# Reading a minibinder's interface with Vibrio ribosome recycling factor

The target is Vibrio ribosome recycling factor, possibly a single domain of it: MRSSYTVTQWWFVIDTTINISLPSLIHRVGGDAVQEAKLLAQQHACQLKRVRRSRNWMISGEALQIQAFCQCINTLHPESLAFMIRKITPALQLHQDKLESPQQRLKRLLVEDPNMTLSELMELTQCSLVEARRARFDADDL

The starting design is a 76-residue minibinder: PFEEFERTYRELMAARGQLSESAVRPQVTVSYFKLMRAIRAEGRQGDPARAARLEREAEALFERRMEQVQEAYAAQ

Folding the sequences together gives this model.
């Protein structure tokens, strides 16, 4: 007899870490600018590294931290690091689901599907019953 | 209701270049919840044995579509 936990078989913990490719970064912005960007990335708990045996670079880190890094370089180096800003900005849009808090996610899901039961919400997000009840209360606004 | 699930799945997979896997998986799952609710509502108004059969079919379909999502994003 098959298990009744079909959704549980496909459950994946949401990984909020993202990786953004920055092709030929040194050619695009210059070596000195890359070194400055690398220091600023470290200050935001992000890692800017060259892909081994390649001209391509990668920035990795928590989506919120990469967003903060992008805001930082847009303030301090908007022209010299414009290439990075142009690559990072659409990547953050692709990963917008990783920029919301767990509580914001629960509320959004209930607004998008008002008929979702608390059991379904807990199965989908692995939140607690207390968190699910709080989110339902906040979404109902009654 | 199977048609609505399949349409939603096709739309999500057509947009996968603009959506991350972490965004697609929950949306397919929510669509599956809607399918199951519709099947159960029809079963309460009609034939419970047919509803149970349709529930098993929906579960199998959901499993197949989630495998296809996994495969499509692994190829990127």
């Amino acid at each position: 007899m098959r298990s009744s936990y079909t959704v549980t078989q496909w459950w994946f913990v949401i990984d909020t870490t993202i990786n953004i490719s920055l092709p030929s970064l040194i050619h695009r912005v210059g070596g000195d600018a890359v070194q400055e960007a690398k220091l600023l990335a470290q200050q935001h708990a992000c890692q800017l590294k060259r892909v081994r045996r390649s001209r391509n670079w990668m920035i990795s880190g928590e989506a919120l931290q990469i967003q903060a890094f992008c805001q930082c370089i847009n303030t301090l180096h908007p022209e010299s690091l414009a290439f990075m800003i142009r690559k990072i900005t659409p990547a953050l849009q692709l990963h917008q689901d990783k920029l919301e808090s767990p509580q914001q996610r629960l509320k959004r899901l209930l607004v998008e599907d008002p008929n979702m039961t608390l059991s379904e919400l807990m199965e989908l997000t692995q939140c607690s019953l207390v968190e699910a009840r709080r989110a339902r209360f906040d979404a109902d606004d009654l | 209701p199977f048609e609505e699930f399949e349409r939603t799945y096709r739309e999500l997979m057509a947009a996968r270049g603009q959506l991350s896997e972490s965004a697609v998986r929950p949306q397919v799952t929510v669509s599956y919840f809607k399918l199951m609710r519709a099947i159960r509502a029809e079963g309460r108004q009609g034939d419970p044995a047919r509803a149970a059969r349709l529930e098993r079919e929906a579960e199998a379909l959901f499993e197949r579509r989630m495998e296809q999502v996994q495969e499509a994003y692994a190829a990127q």

The site combines hydrophobic target residues (V7, W10, F12, L124) with acidic ones (D97, D113, E120). The binder meets it mainly through helix 2, supported by helix 3 and the loop residue S20. All structures and binding outcomes here are computed, not measured.

Each candidate modifies the running best, and its replacements carry forward only if predicted binding improves.

## S22→D/F33→Y

On helix 2, S22 hydrogen-bonds to target D97, and F33 rests against target V7 and E120. In the model, these replacements render the binder far less sticky. No reliable pose emerges; repulsion between aspartate and target D97 is one plausible cause.

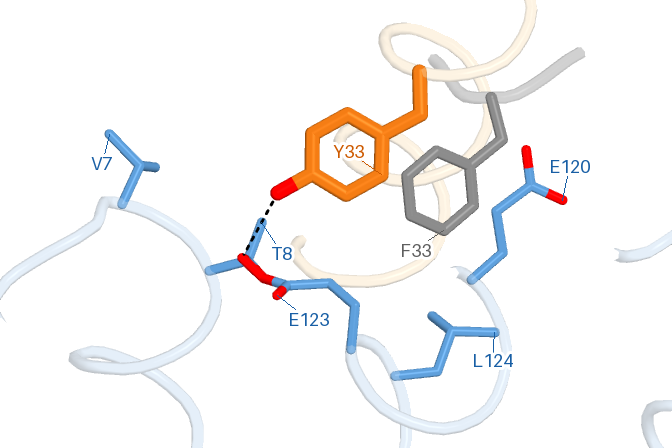
F33→Y, with the old side chain gray, the new one orange, and target V7, E120 and L124 blue. In every panel, a dashed line is a polar contact in that particular model; the description keeps to bonds found in a majority of the models.

## P26→E/Q27→R

On helix 2, P26 grazes target R105 and L124, while Q27 has no lasting partner. Carrying these replacements, the binder is greatly improved in predicted binding and becomes the running best. E26 forms salt bridges with target R105 and R108 and lies against L109 and L124. R27 finds no partner, so the glutamate probably matters more, matching a basic patch while removing a proline that may strain the helix.

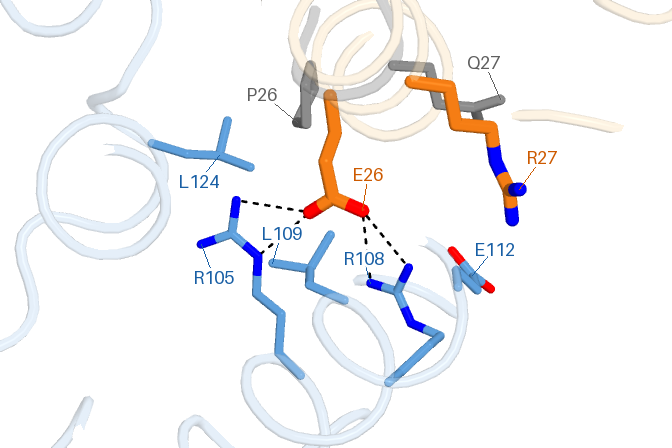
P26→E/Q27→R with target R105, R108, L109 and L124.

## R25→V/M66→Y

R25 on helix 2 leans on target W11; M66 on helix 3 now makes no consistent contact. The computed binding call is a loss. V25 meets target F12 instead, which Y66 only brushes. Valine's poor fit in helices or tyrosine's bulk may be responsible.

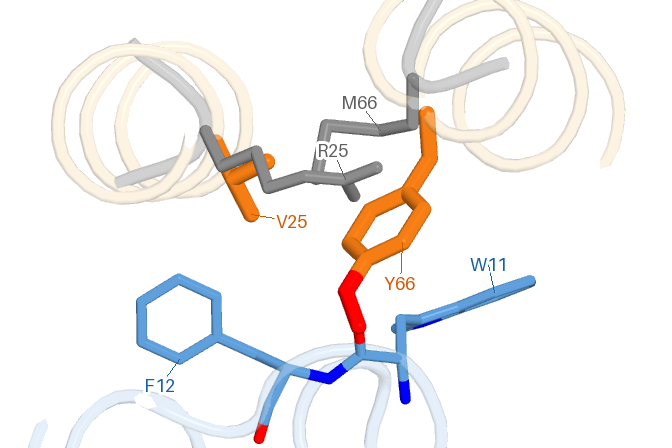
R25→V/M66→Y with target W11 and F12.

## Y32→E/F62→Y

Y32 on helix 2 and F62 on helix 3 both touch target V7. With these replacements, the modelled complex seems more loosely bound. E32 pairs with target R2, which Y62 skims, and binder A23 leaves target D97. The salt bridge apparently cannot repay the lost hydrophobic packing.

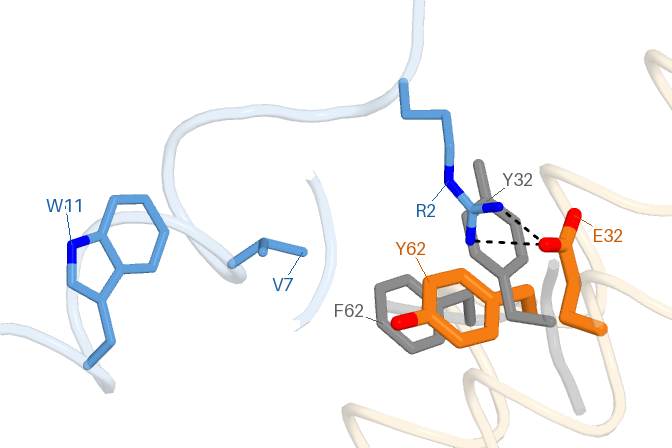
Y32→E/F62→Y with target R2, V7 and W11.

## E26→T/R27→L

E26 bridges target R105 and R108, while R27 is unpartnered. After these replacements, the binder is expected to show a large loss in affinity. Its placement is uncertain, plausibly because neutral threonine cannot keep those bridges.

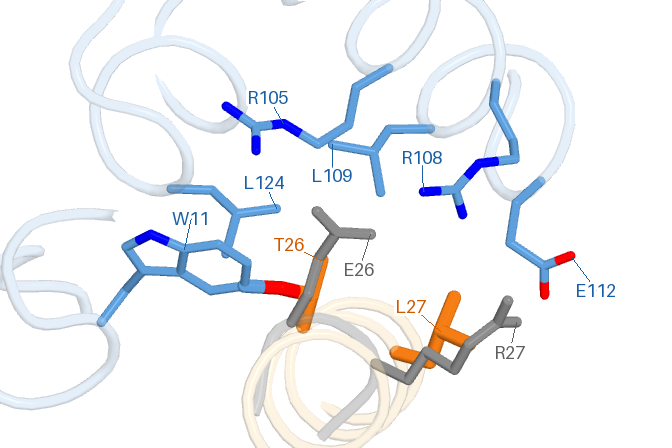
E26→T/R27→L with target R105, R108 and E112.

## R25→A/R27→K

R25 lies against target W11, and R27 lacks a regular contact. These replacements leave the modelled binder about as sticky as before. A25 still reaches target W11, while K27 sits near the similarly charged target R108. Neither binder arginine seems essential here.

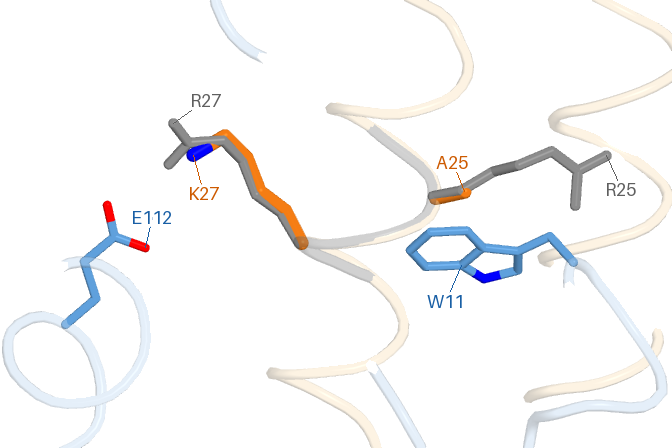
R25→A/R27→K with target W11 and E112.

## R37→I/F62→W

R37 on helix 2 forms salt bridges with target D113 and E120; F62 touches target V7. Carrying this pair, the binder is greatly impaired in predicted binding. I37 merely touches target E120, W62 retains target V7, and the binder repositions, drawing E26 and T29 off target L124. New salt bridges elsewhere apparently cannot replace those of R37.

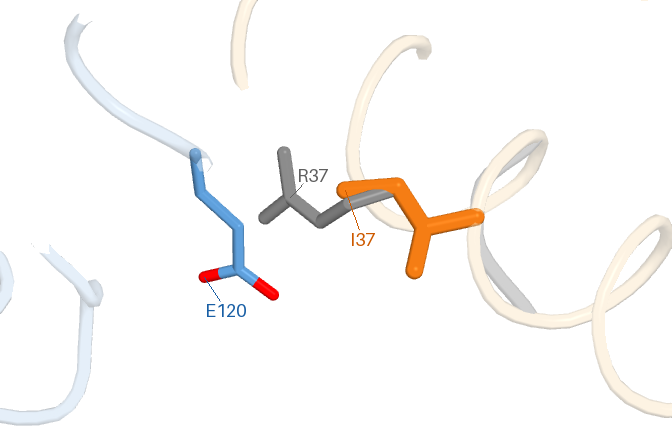
R37→I near target E120, with the old binder laid onto the new pose.

## S20→T/F33→I

S20 hydrogen-bonds to target D97 and the L94 backbone; F33 covers target V7, E120 and L124. The computed call is a large loss. The binder moves, T20 disengages, and I33 keeps only target E120. Both new side chains branch near the backbone and may fit poorly.

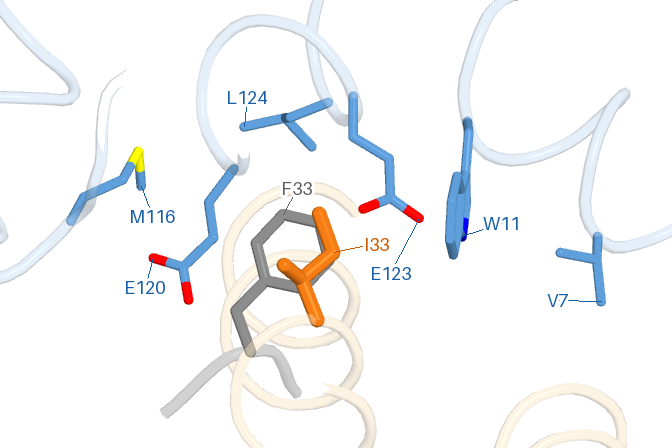
F33→I with target V7, E120 and L124.

## E26→P/R37→K

E26 pairs with target R105 and R108, and R37 with target D113 and E120. With these replacements, the modelled complex seems much more loosely bound. P26 touches target W11, and K37 bridges only to target E120. Weaker charge pairing at both patches is the likely cause.

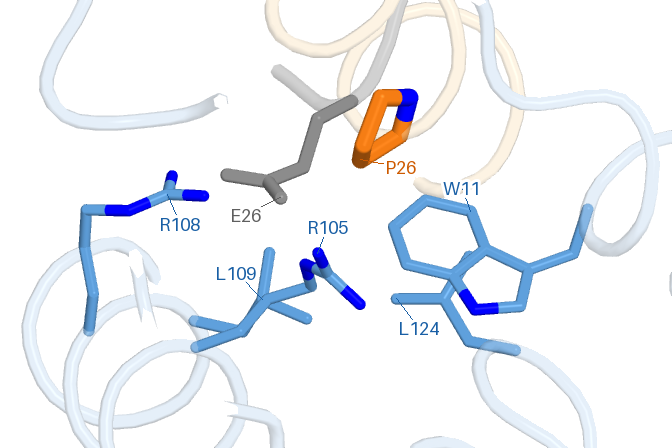
E26→P with target W11, R105 and R108.

## T29→I/Q70→R

T29 on helix 2 contacts target V7 and L124; Q70 on helix 3 has no stable partner. After these replacements, the binder shows a predicted gain in affinity and becomes the running best. I29 nestles among target W11, F12 and L124, R70 lies against target W10, and R25 hydrogen-bonds to the target's V13 backbone. Added hydrophobic burial or arginine's attraction to an aromatic ring could each contribute.

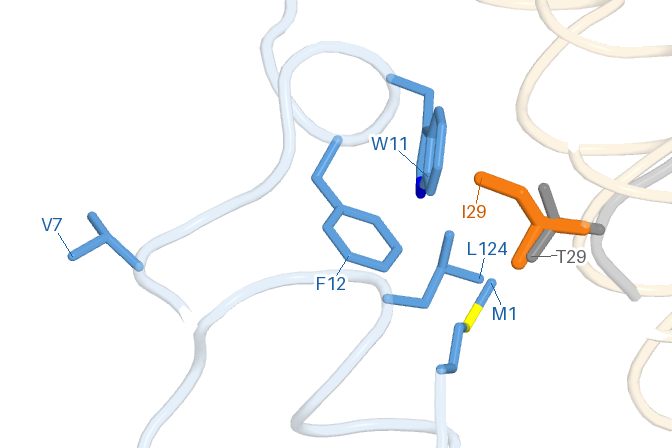
T29→I with target V7, W11, F12 and L124.

## Q18→K/I29→T

Q18 on helix 1 grazes target L94, while I29 contacts target W11, F12 and L124. In the model, this pair renders the binder no more or less sticky. K18 remains peripheral, and T29 keeps target F12 and L124. Tolerance of threonine suggests that R70 mattered in the preceding gain.

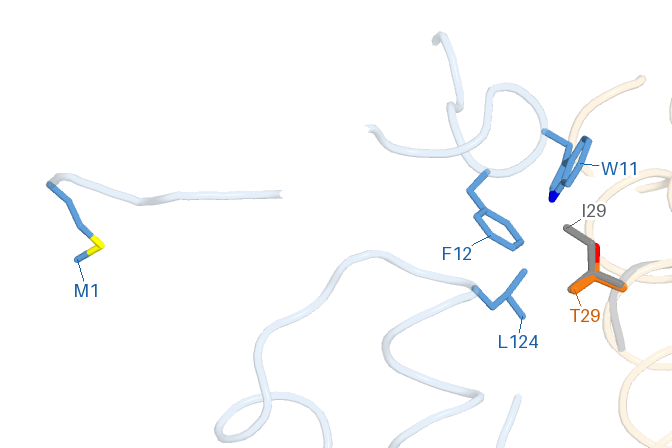
I29→T with target W11, F12 and L124.

## Q18→S/F33→L

Q18 skims target L94, and F33 now rests against target M1, E120 and L124. Carrying these replacements, the binder is impaired in predicted binding. S18 stays marginal, but L33 retains only target E120, and R25 loses its bond to target V13. Leucine probably fills less space than the ring.

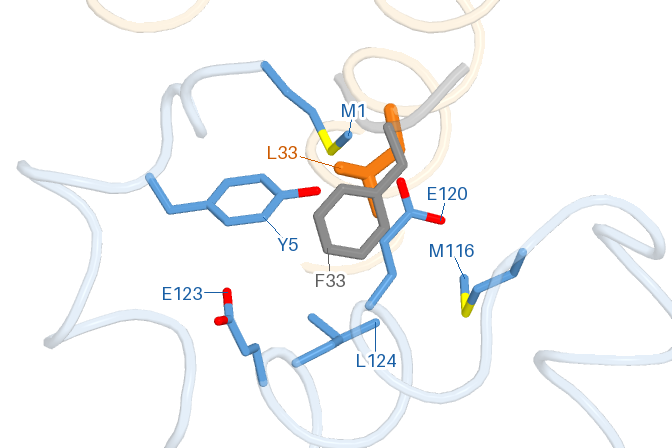
F33→L with target M1, E120 and L124.

## A23→N/E59→M

A23 on helix 2 sits against target D97; E59 on helix 3 hydrogen-bonds to the target's M1 backbone. The computed call is a large loss. N23 scarcely reaches target D97, and M59 only brushes target S3. Asparagine may crowd a close approach, while methionine gives up the hydrogen bond.

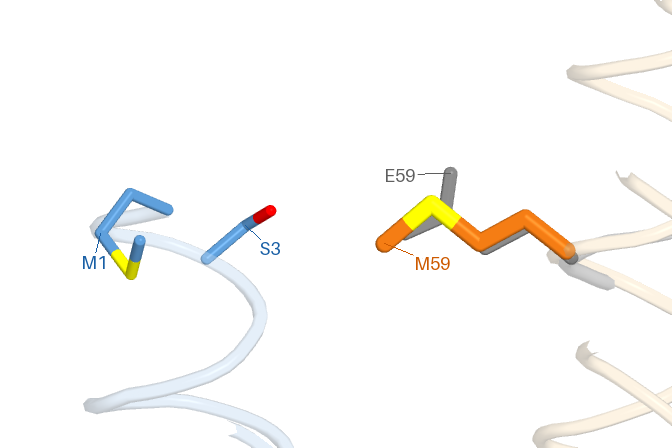
E59→M with target M1 and S3.

## A23→S/F33→L

A23 adjoins target D97, and F33 spans target M1, E120 and L124. With this pair, the modelled complex seems more loosely bound. The binder settles differently: S23 keeps target D97, but L33 holds only target E120, again suggesting that the ring is missed.

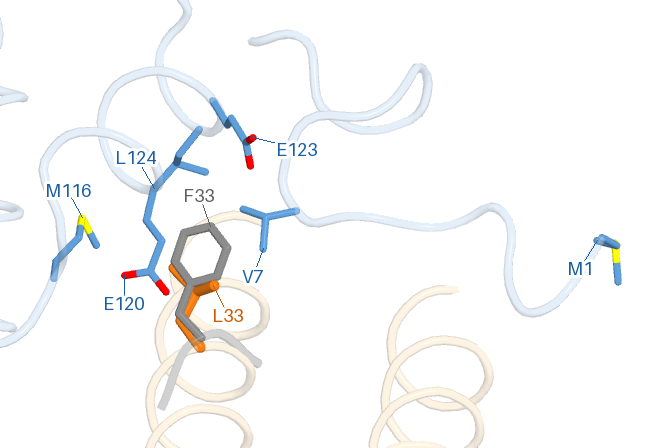
F33→L with target M1, M116, E120 and L124.

## R25→A/F33→L

R25 now hydrogen-bonds to the target backbone at W11 and V13; F33 meets target M1, E120 and L124. After these replacements, the binder is expected to lose affinity. A25 disengages, and L33 makes only glancing contacts. Alanine was tolerated earlier, so leucine is the likelier cause, though R25 now has more to lose.

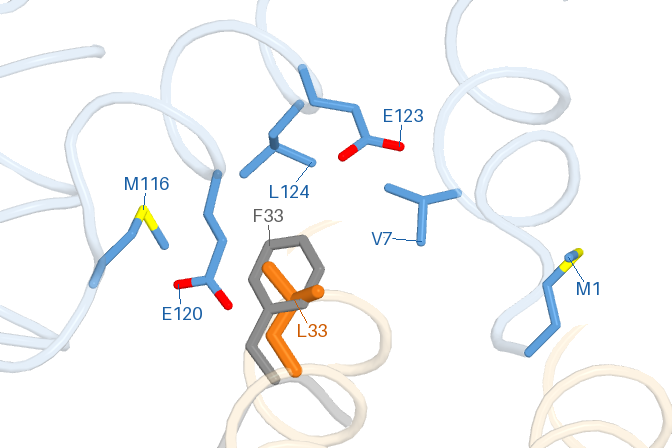
F33→L with target V7, M116 and E120.

## E26→K/I29→F

E26 bridges target R105 and R108, while I29 sits among target W11, F12 and L124. These replacements render the modelled binder far less sticky. In a rearranged complex, K26 pairs with target D97, F29 meets target W10 and L124, and S20 loses its hydrogen bonds. Repulsion from the target arginines probably drives this, perhaps with crowding by F29.

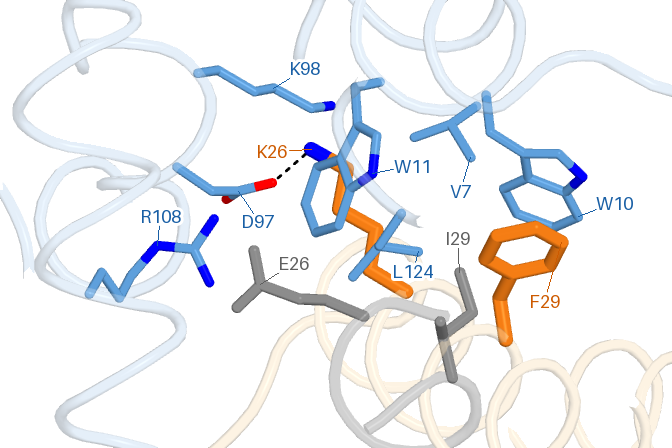
E26→K/I29→F with target W10, D97, R108 and L124.

## E26→L/M66→V

E26 engages target R105 and R108; M66 now lies against target W10 and W11. Carrying this pair, the binder is greatly impaired in predicted binding. V66 keeps both tryptophan contacts, whereas L26 touches only target L124. Hydrophobic contact seems a poor substitute for the salt bridges.

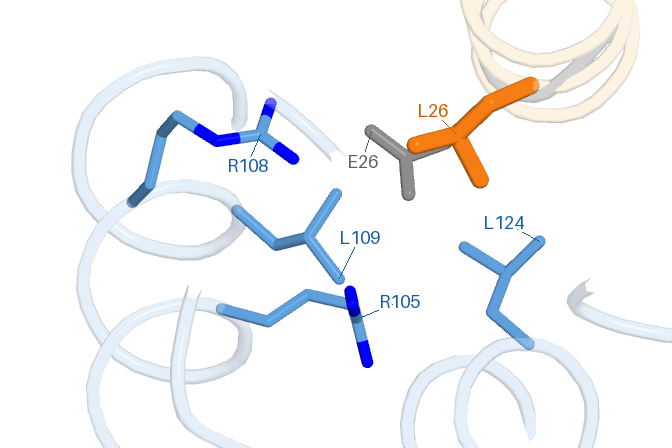
E26→L with target R105, R108, L109 and L124.

## S22→I/F33→R

S22 touches target I14 and hydrogen-bonds to target D97; F33 covers target M1, E120 and L124. The computed call is a large loss. No dependable pose results, but isoleucine lacks the bonding hydroxyl, and arginine may bury charge unfavorably.

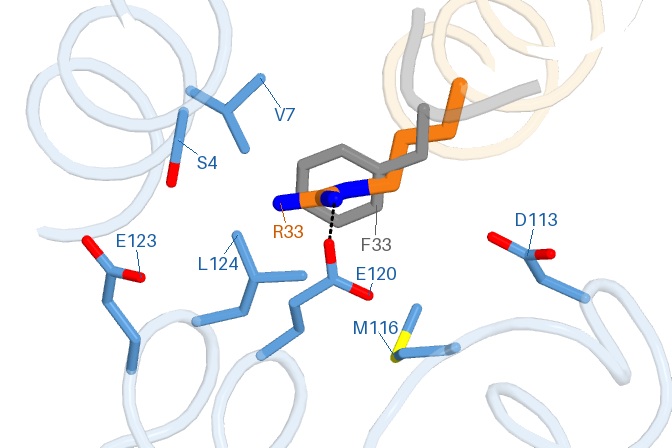
F33→R with target M116, E120 and L124.

## E21→P/R70→Q

E21, early in helix 2, has no persistent partner, while R70 rests on target W10. With these replacements, the modelled complex seems much more loosely bound. P21 remains unengaged and Q70 still touches target W10, but S22 and A23 leave target D97. Proline may distort that region, and glutamine may hold the ring less well.

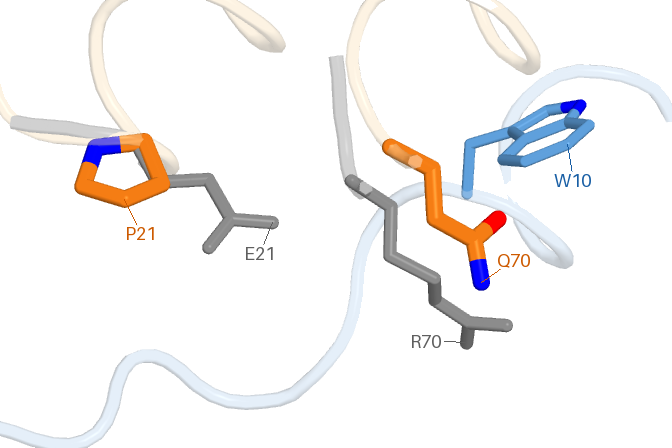
E21→P/R70→Q with target W10.

## The resulting design

The overall best carries P26→E/Q27→R/T29→I/Q70→R. It has a confidently modelled interface and is predicted to bind far better than the starting design.

Its sequence is: PFEEFERTYRELMAARGQLSESAVRERVIVSYFKLMRAIRAEGRQGDPARAARLEREAEALFERRMEQVREAYAAQ

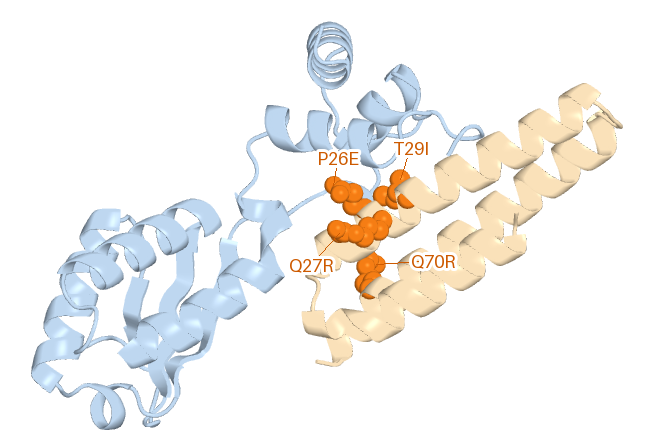
The whole complex, with the target pale blue, the binder pale orange, and side chains that differ from the start as orange spheres.

## What this target wants from a binder

Because replacements came in pairs, preferences at single positions are inferences. The predictions most strongly favor matched charges along helix 2: glutamate at binder position 26 for target R105 and R108, and arginine at 37 for target D113 and E120.

Between these anchors, they favor phenylalanine at 33, against target M1, E120 and L124, and isoleucine or threonine at 29. Small residues suit the approach to target D97, with serines at 20 and 22 for hydrogen bonding and alanine at 23. Binder Y32, E59, F62, M66 and R70 are worth keeping against the target's N-terminal stretch, especially M1, W10 and W11. Binder positions 18 and 27 appear more forgiving.

The predictions disfavor a neutral or positive residue at 26, shorter side chains at 37, and aliphatic or more polar substitutes at 33. They also caution against enlarging the residues beside target D97, placing proline at 21, or trading aromatic packing for an isolated salt bridge.